# Designing a minibinder against an Enterobacterales glycosyltransferase

The target is a glycosyltransferase from Enterobacterales, possibly a single domain of it.

Target sequence: MIKIKIILTACRLHPQKGVANSINAIELIRERDDFVLVVVGDGPDLNRLKLLVKDKNLKIKYFLGALKRTELAEVEAESDLFLFLTDRIEGLPLNVLEAASVGLPIILSKQVKLFMSNNITLVNSRDFKTIAKEIQRILELPLESKKRYLPDEYTLQYTGKKYQDLLDSIKTNGEQN

Starting binder: MPPGAIPKFFSMLLEFIDAFENGDKEEAERLKKELKKYVEETFGGTQLYDAYMKIIEEFLAEN

All structures and binding effects described here are computational predictions, not experimental results.

## S11D + Q47R

The first candidate, S11D + Q47R, underperforms the starting design in silico by a wide margin. Binder S11, in helix 1, lies against target M1 and hydrogen bonds to the I2 backbone. Binder Q47, in helix 3, hydrogen bonds to the backbone of target A66 and K68 and contacts L67, K68 and E71. The candidate cannot be placed reliably, so its contacts are unknown. A longer, charged arginine may not fit the glutamine's network, but either substitution could be responsible.

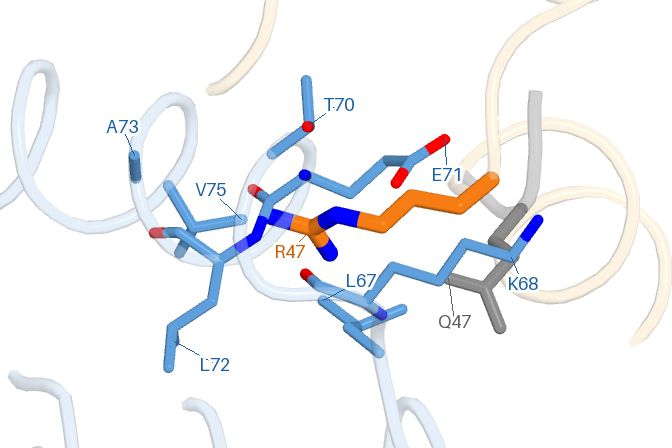
Q47R overlaid on the earlier pose near target L67, K68 and E71, with the old side chain gray, the new one orange and target residues blue. Dashes in these pictures mark polar contacts in a single prediction; some don't hold up in repeat predictions, and the text doesn't count them.

## F10E

F10E is a far poorer predicted binder than the starting design. Binder F10 extends from helix 1 into a hydrophobic patch formed by target I4, I6, V36, V38 and Y62. With glutamate there, no convincing binding mode emerges. The likely reason is that it removes a broad nonpolar surface and puts a charge where little can compensate for shedding its water.

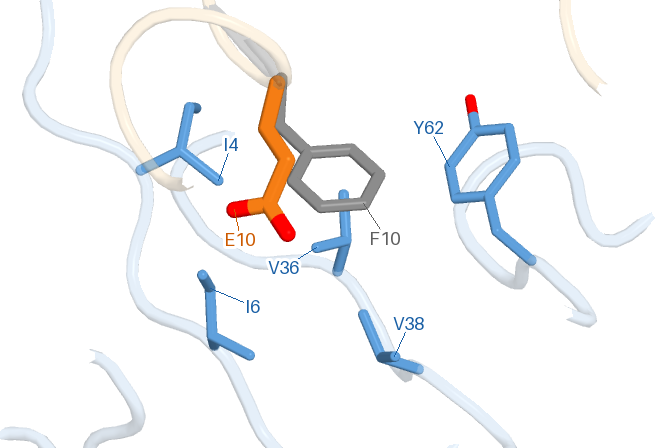
F10E overlaid on the earlier pose among target I4, I6, V36, V38 and Y62.

## S11E + E15Q

The predicted effect of S11E + E15Q is strongly positive, and this candidate becomes the current lead. Where binder S11 contacted target M1 and I2, the longer E11 reaches target I4, resting against it and hydrogen bonding to its backbone. A carboxylate is well suited to accepting a bond from an exposed backbone amide. One turn along, binder E15 only grazed target M1, and Q15 has no consistent partner. The contacts point to position 11, though this pair alone cannot separate the two.

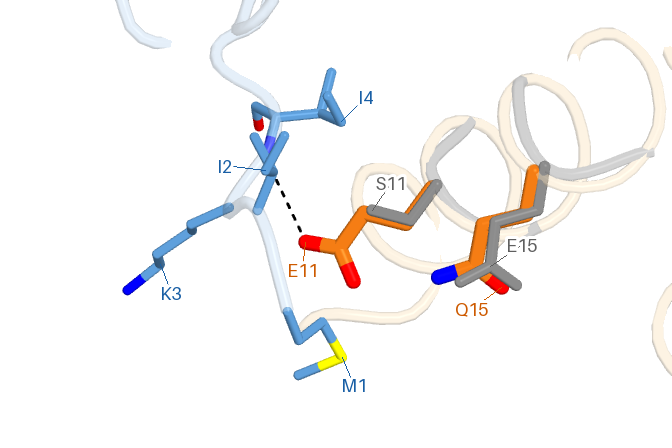
S11E + E15Q beside target M1, I2, K3 and I4.

## P7Q + A51G

P7Q + A51G heavily underperforms the current lead in silico. Binder P7, early in helix 1, sits against target I6 and E78. Q7 instead contacts target K3 and hydrogen bonds to the I4 backbone, while its own backbone bonds to E78. In helix 3, binder A51 rests on target L64, whereas G51 only brushes F63 and L64.

Binder I6 also trades target I6 for E74, and two hydrogen bonds disappear: binder E11 to target I4, and binder Q47 to target A66. Glutamine may compete with E11, and glycine may loosen the helix as well as removing a methyl contact.

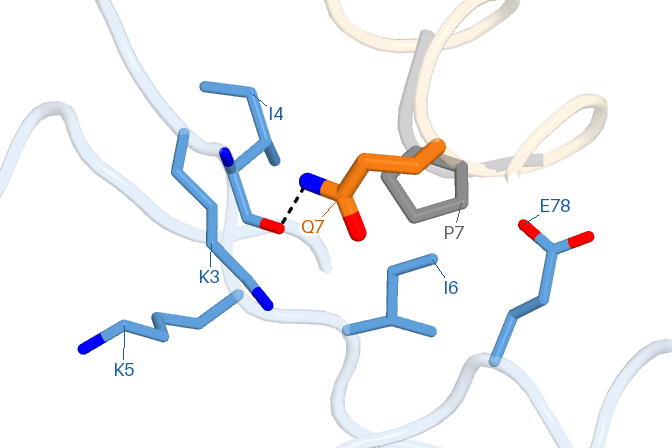
P7Q with target K3, I4, I6 and E78.

## Y52V

Y52V makes no appreciable difference to predicted binding, and the current lead stays. Binder Y52, in helix 3, leans on target L64. The shorter valine makes no lasting target contact, and the backbone hydrogen bond from binder Q47 to target E71 is lost too. The contacts do not explain why these losses cost so little.

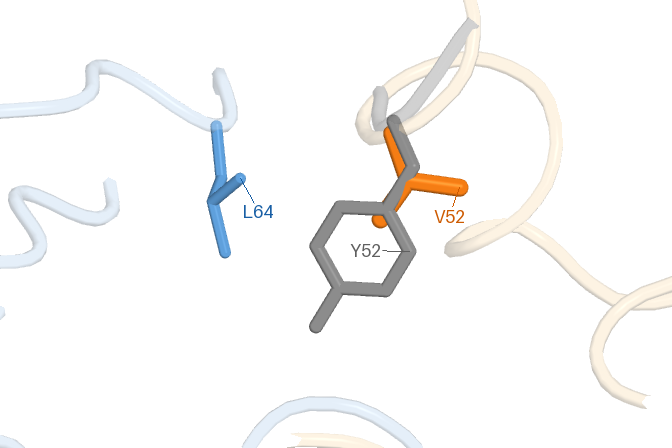
Y52V next to target L64.

## L14M + L48Y

With L14M + L48Y, the predicted effect is strongly negative. In the current lead, binder L14 in helix 1 touches target I4, and binder L48 in helix 3 sits against target L67 and V75. The candidate has no dependable docked structure. Tyrosine may be too bulky for the leucine's space, or flexible methionine may cover I4 less well.

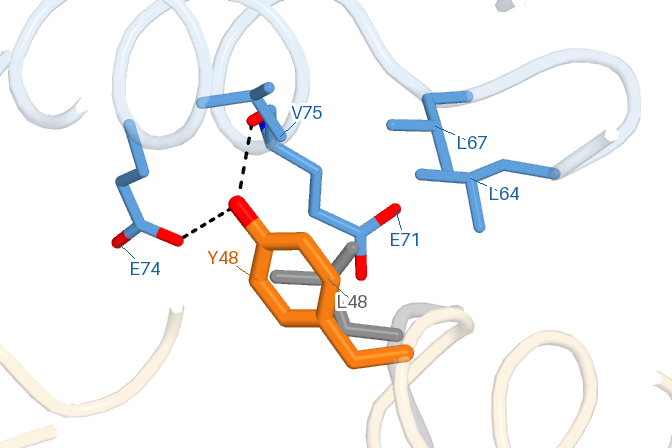
L48Y near target L64, L67, E71 and V75.

## Y52F

Y52F is a better predicted binder and takes over as the current lead. Both rings contact target L64, so the gain comes without a new partner. One interpretation is that the ring suits this nonpolar spot while the tyrosine hydroxyl carries a penalty. That would also account for Y52V, which gives up the useful ring and the costly hydroxyl together.

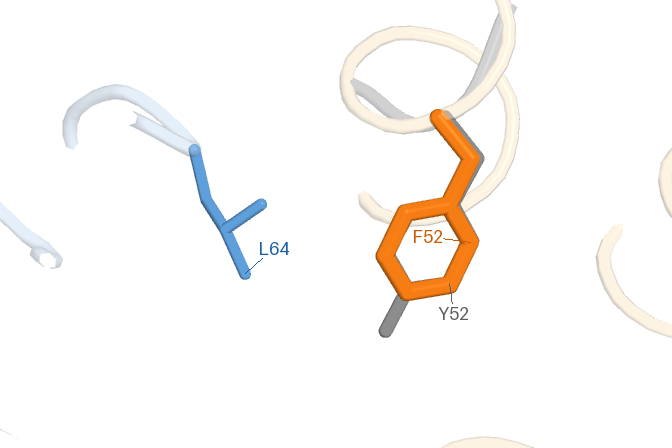
Y52F beside target L64.

## L48N + A51V

In silico, L48N + A51V underperforms the current lead severely. Binder L48 contacts target L67 and E71 in the lead, and binder A51 contacts target L64. The candidate's placement is too uncertain to read contacts from. Asparagine puts a polar amide against a leucine, while valine adds a branch that helices accommodate less readily and that could crowd L64. Either might disturb the seating of helix 3.

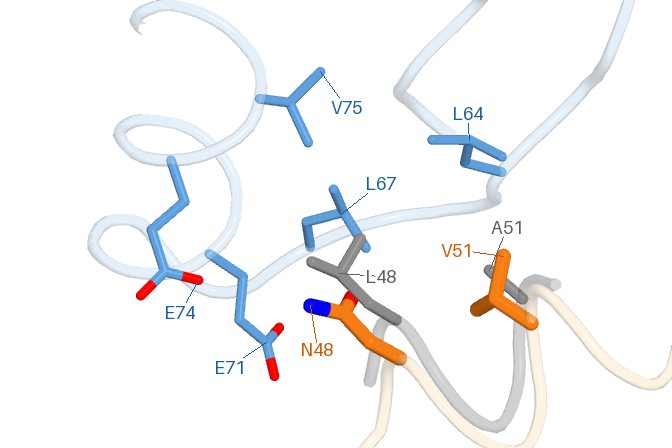
L48N + A51V facing target L64, L67 and E71.

## Q15E

Restoring the original glutamate with Q15E leaves predicted binding essentially unchanged, so Q15 is kept. Binder E15 touches target M1, where the glutamine has no stable contact, but this brings no evident benefit. The reversal suggests that S11E supplied most of the earlier gain from S11E + E15Q.

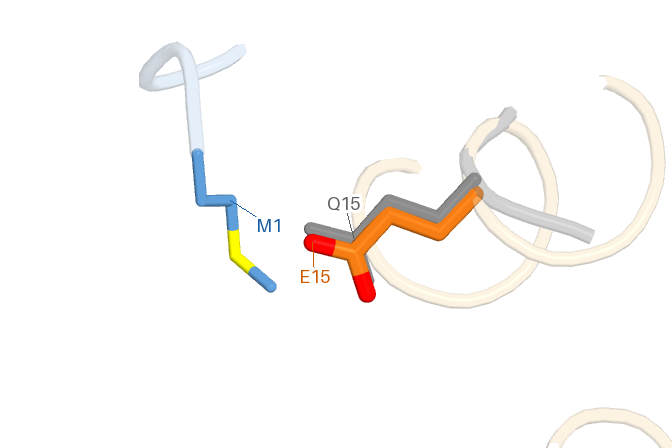
Q15E near target M1.

## E11D

E11D performs on a par with the current lead in silico and is not carried forward. Binder E11 contacts target I4 in this lead, although its hydrogen bond is not seen here. D11 contacts both target M1 and I4, and the binder's own M1 picks up target E78. Either acid therefore seems acceptable. That makes Q47R the likelier cause of the drop with S11D + Q47R, though the surrounding sequence differs.

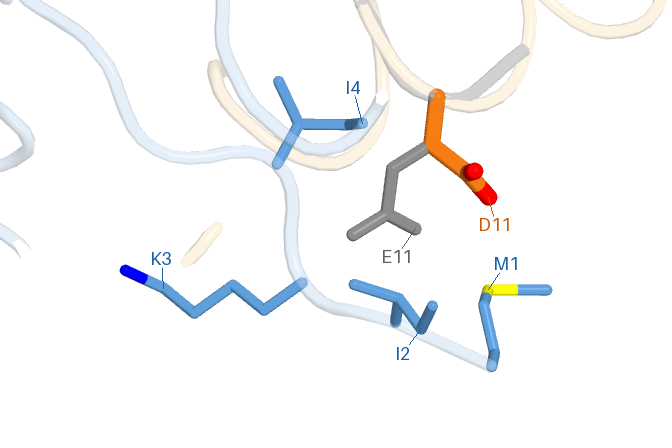
E11D alongside target M1, I2, K3 and I4.

## L13R + L48V

L13R + L48V yields a much poorer predicted binder. Binder L13, in helix 1, lies on target Y62, and binder L48 meets target L67 and E71. No trustworthy complex is obtained for the candidate. Arginine brings charge to the edge of the hydrophobic patch, and valine may be too short to reach L67. Every replacement of L48 so far accompanies a large predicted loss, but always alongside a second substitution.

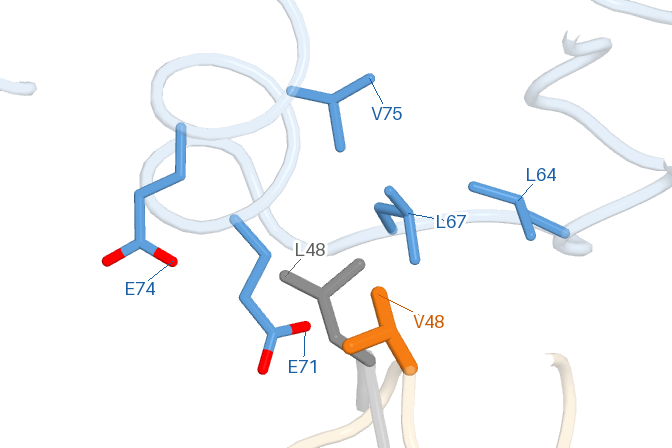
L48V near target L64, L67 and E71.

## P7T + E21D

P7T + E21D outperforms the current lead in silico and replaces it. Binder P7 rested against target I6 and E78, whereas T7 hydrogen bonds to E78 through both its backbone and its side chain. Proline has neither an amide hydrogen nor a hydroxyl to offer this carboxylate.

Farther down helix 1, binder D21 keeps the salt bridge that E21 made with target K59, while binder I6 loses touch with target I6. The new bonds to E78 are a plausible source of the gain, but the shorter acid may also contribute.

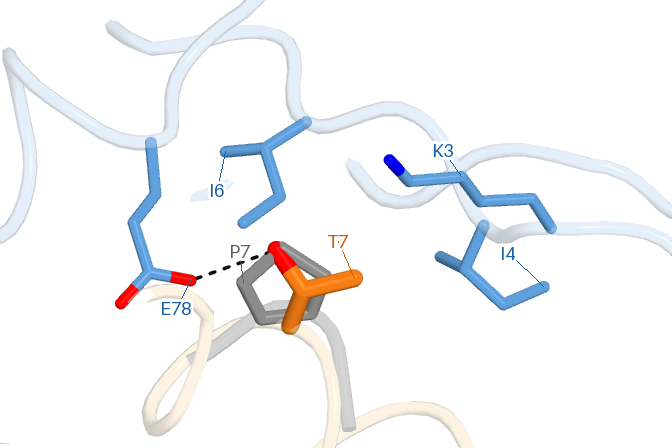
P7T among target K3, I4, I6 and E78.

## A5K

The predicted effect of A5K is neutral, and alanine stays. At the start of helix 1, both binder residues hydrogen bond to target E78 through the backbone. Lysine adds a salt bridge to target E74, while binder M1 loses its contact with that residue. The exchange may cancel out, or the flexible ion pair may simply be worth little.

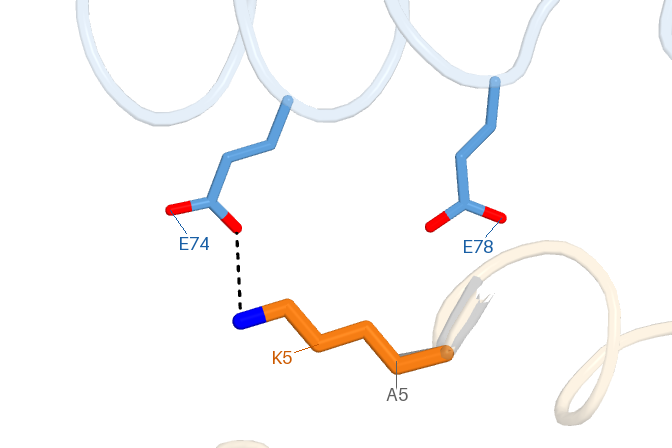
A5K with target E74 and E78.

## Q15L

Q15L is neither a better nor a poorer predicted binder, so the current lead stands. In this lead binder Q15 touches target M1, and leucine does the same. With acidic, neutral polar and hydrophobic side chains all behaving alike, position 15 appears peripheral.

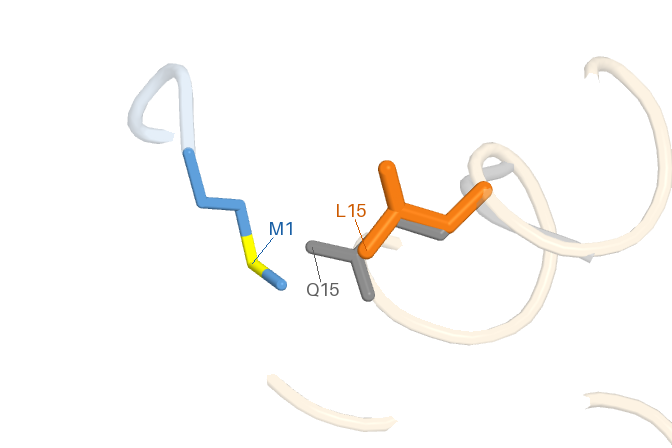
Q15L next to target M1.

## G4E + T7F

For G4E + T7F, the predicted effect is negative and large. Binder G4, in the loop before helix 1, scarcely reaches target E78, whereas E4 forms a salt bridge with target K3. Binder F7 keeps the backbone bond to E78 but lacks threonine's side-chain bond, and its ring lies on target K3 and I4.

Binder E11 meanwhile loses both its hydrogen bond and its packing with target I4. As with Q7, a larger residue at position 7 seems to intrude on E11, although neither is tested alone and losing the flexible glycine could also matter.

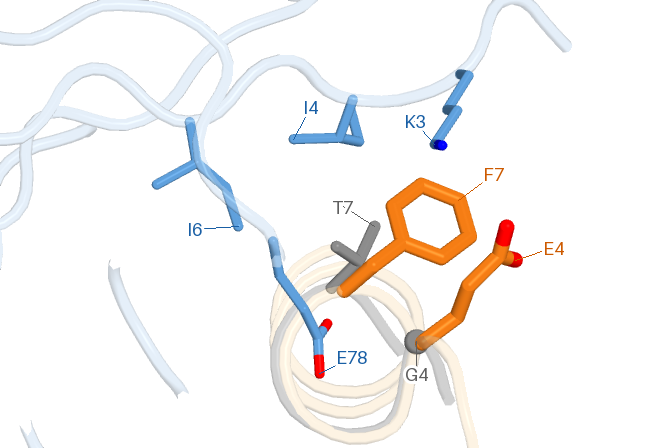
G4E + T7F with target K3, I4, I6 and E78.

## F52V

F52V underperforms in silico and is not retained. Binder V52 loses the ring's contact with target L64, and the backbone bond from binder Q47 to target E71 again disappears. Valine roughly matches tyrosine but falls short of phenylalanine, consistent with a preference for a large, wholly nonpolar side chain.

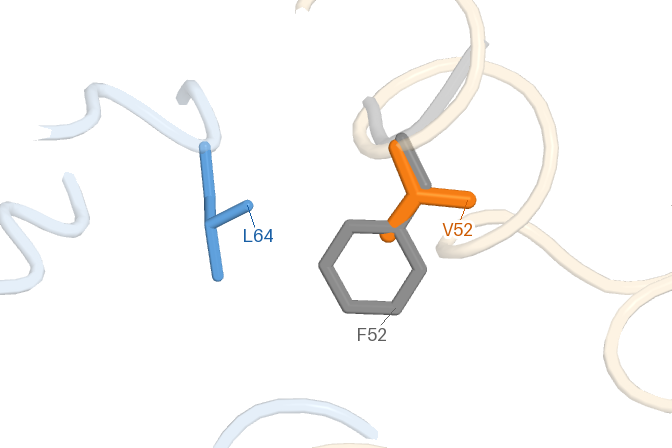
F52V beside target L64.

## The final design

The best design overall carries P7T + S11E + E15Q + E21D + Y52F. It is a far better predicted binder than the starting design, and its interface is modelled with confidence.

Final binder: MPPGAITKFFEMLLQFIDAFDNGDKEEAERLKKELKKYVEETFGGTQLYDAFMKIIEEFLAEN

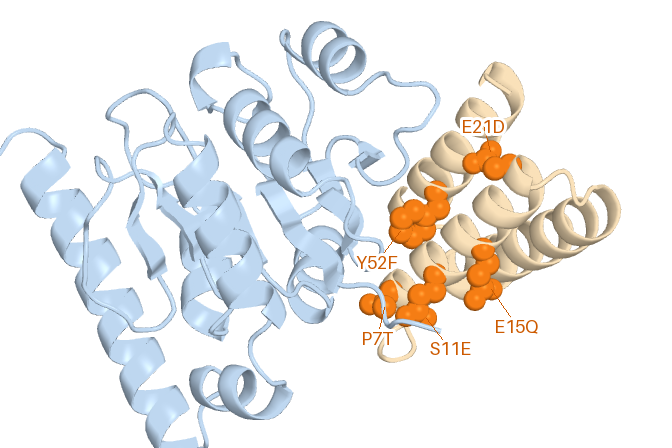
The final complex, with the target pale blue, the binder pale orange and side chains that differ from the start shown as orange spheres.

## What this target wants from a binder

The predictions favor a hydrophobic center, with binder F10 against target V36, V38 and Y62, supported by binder L13 and I55 on Y62 and binder L14 on target I4. In helix 3, they favor phenylalanine at 52 against target L64. They also suggest keeping binder A51 on L64, L48 on target L67, and Q47 bonded to the backbone of the target's A66–K68 loop, although those positions change only in pairs.

Around this center, the favored designs present the backbone of binder residues 5 to 7 and a small threonine at 7 to target E78. They place an acid at 11 beside target I4 and keep another at 21 opposite target K59. Position 15 is permissive, and a salt bridge from position 5 adds no predicted benefit.

The clearest thing to avoid is an acid in place of F10, and valine at 52 gives up phenylalanine's advantage. Less certainly, the predictions disfavor larger residues at 7 that displace E11, arginine at 13 or 47, and changes of size or polarity at 48 and 51.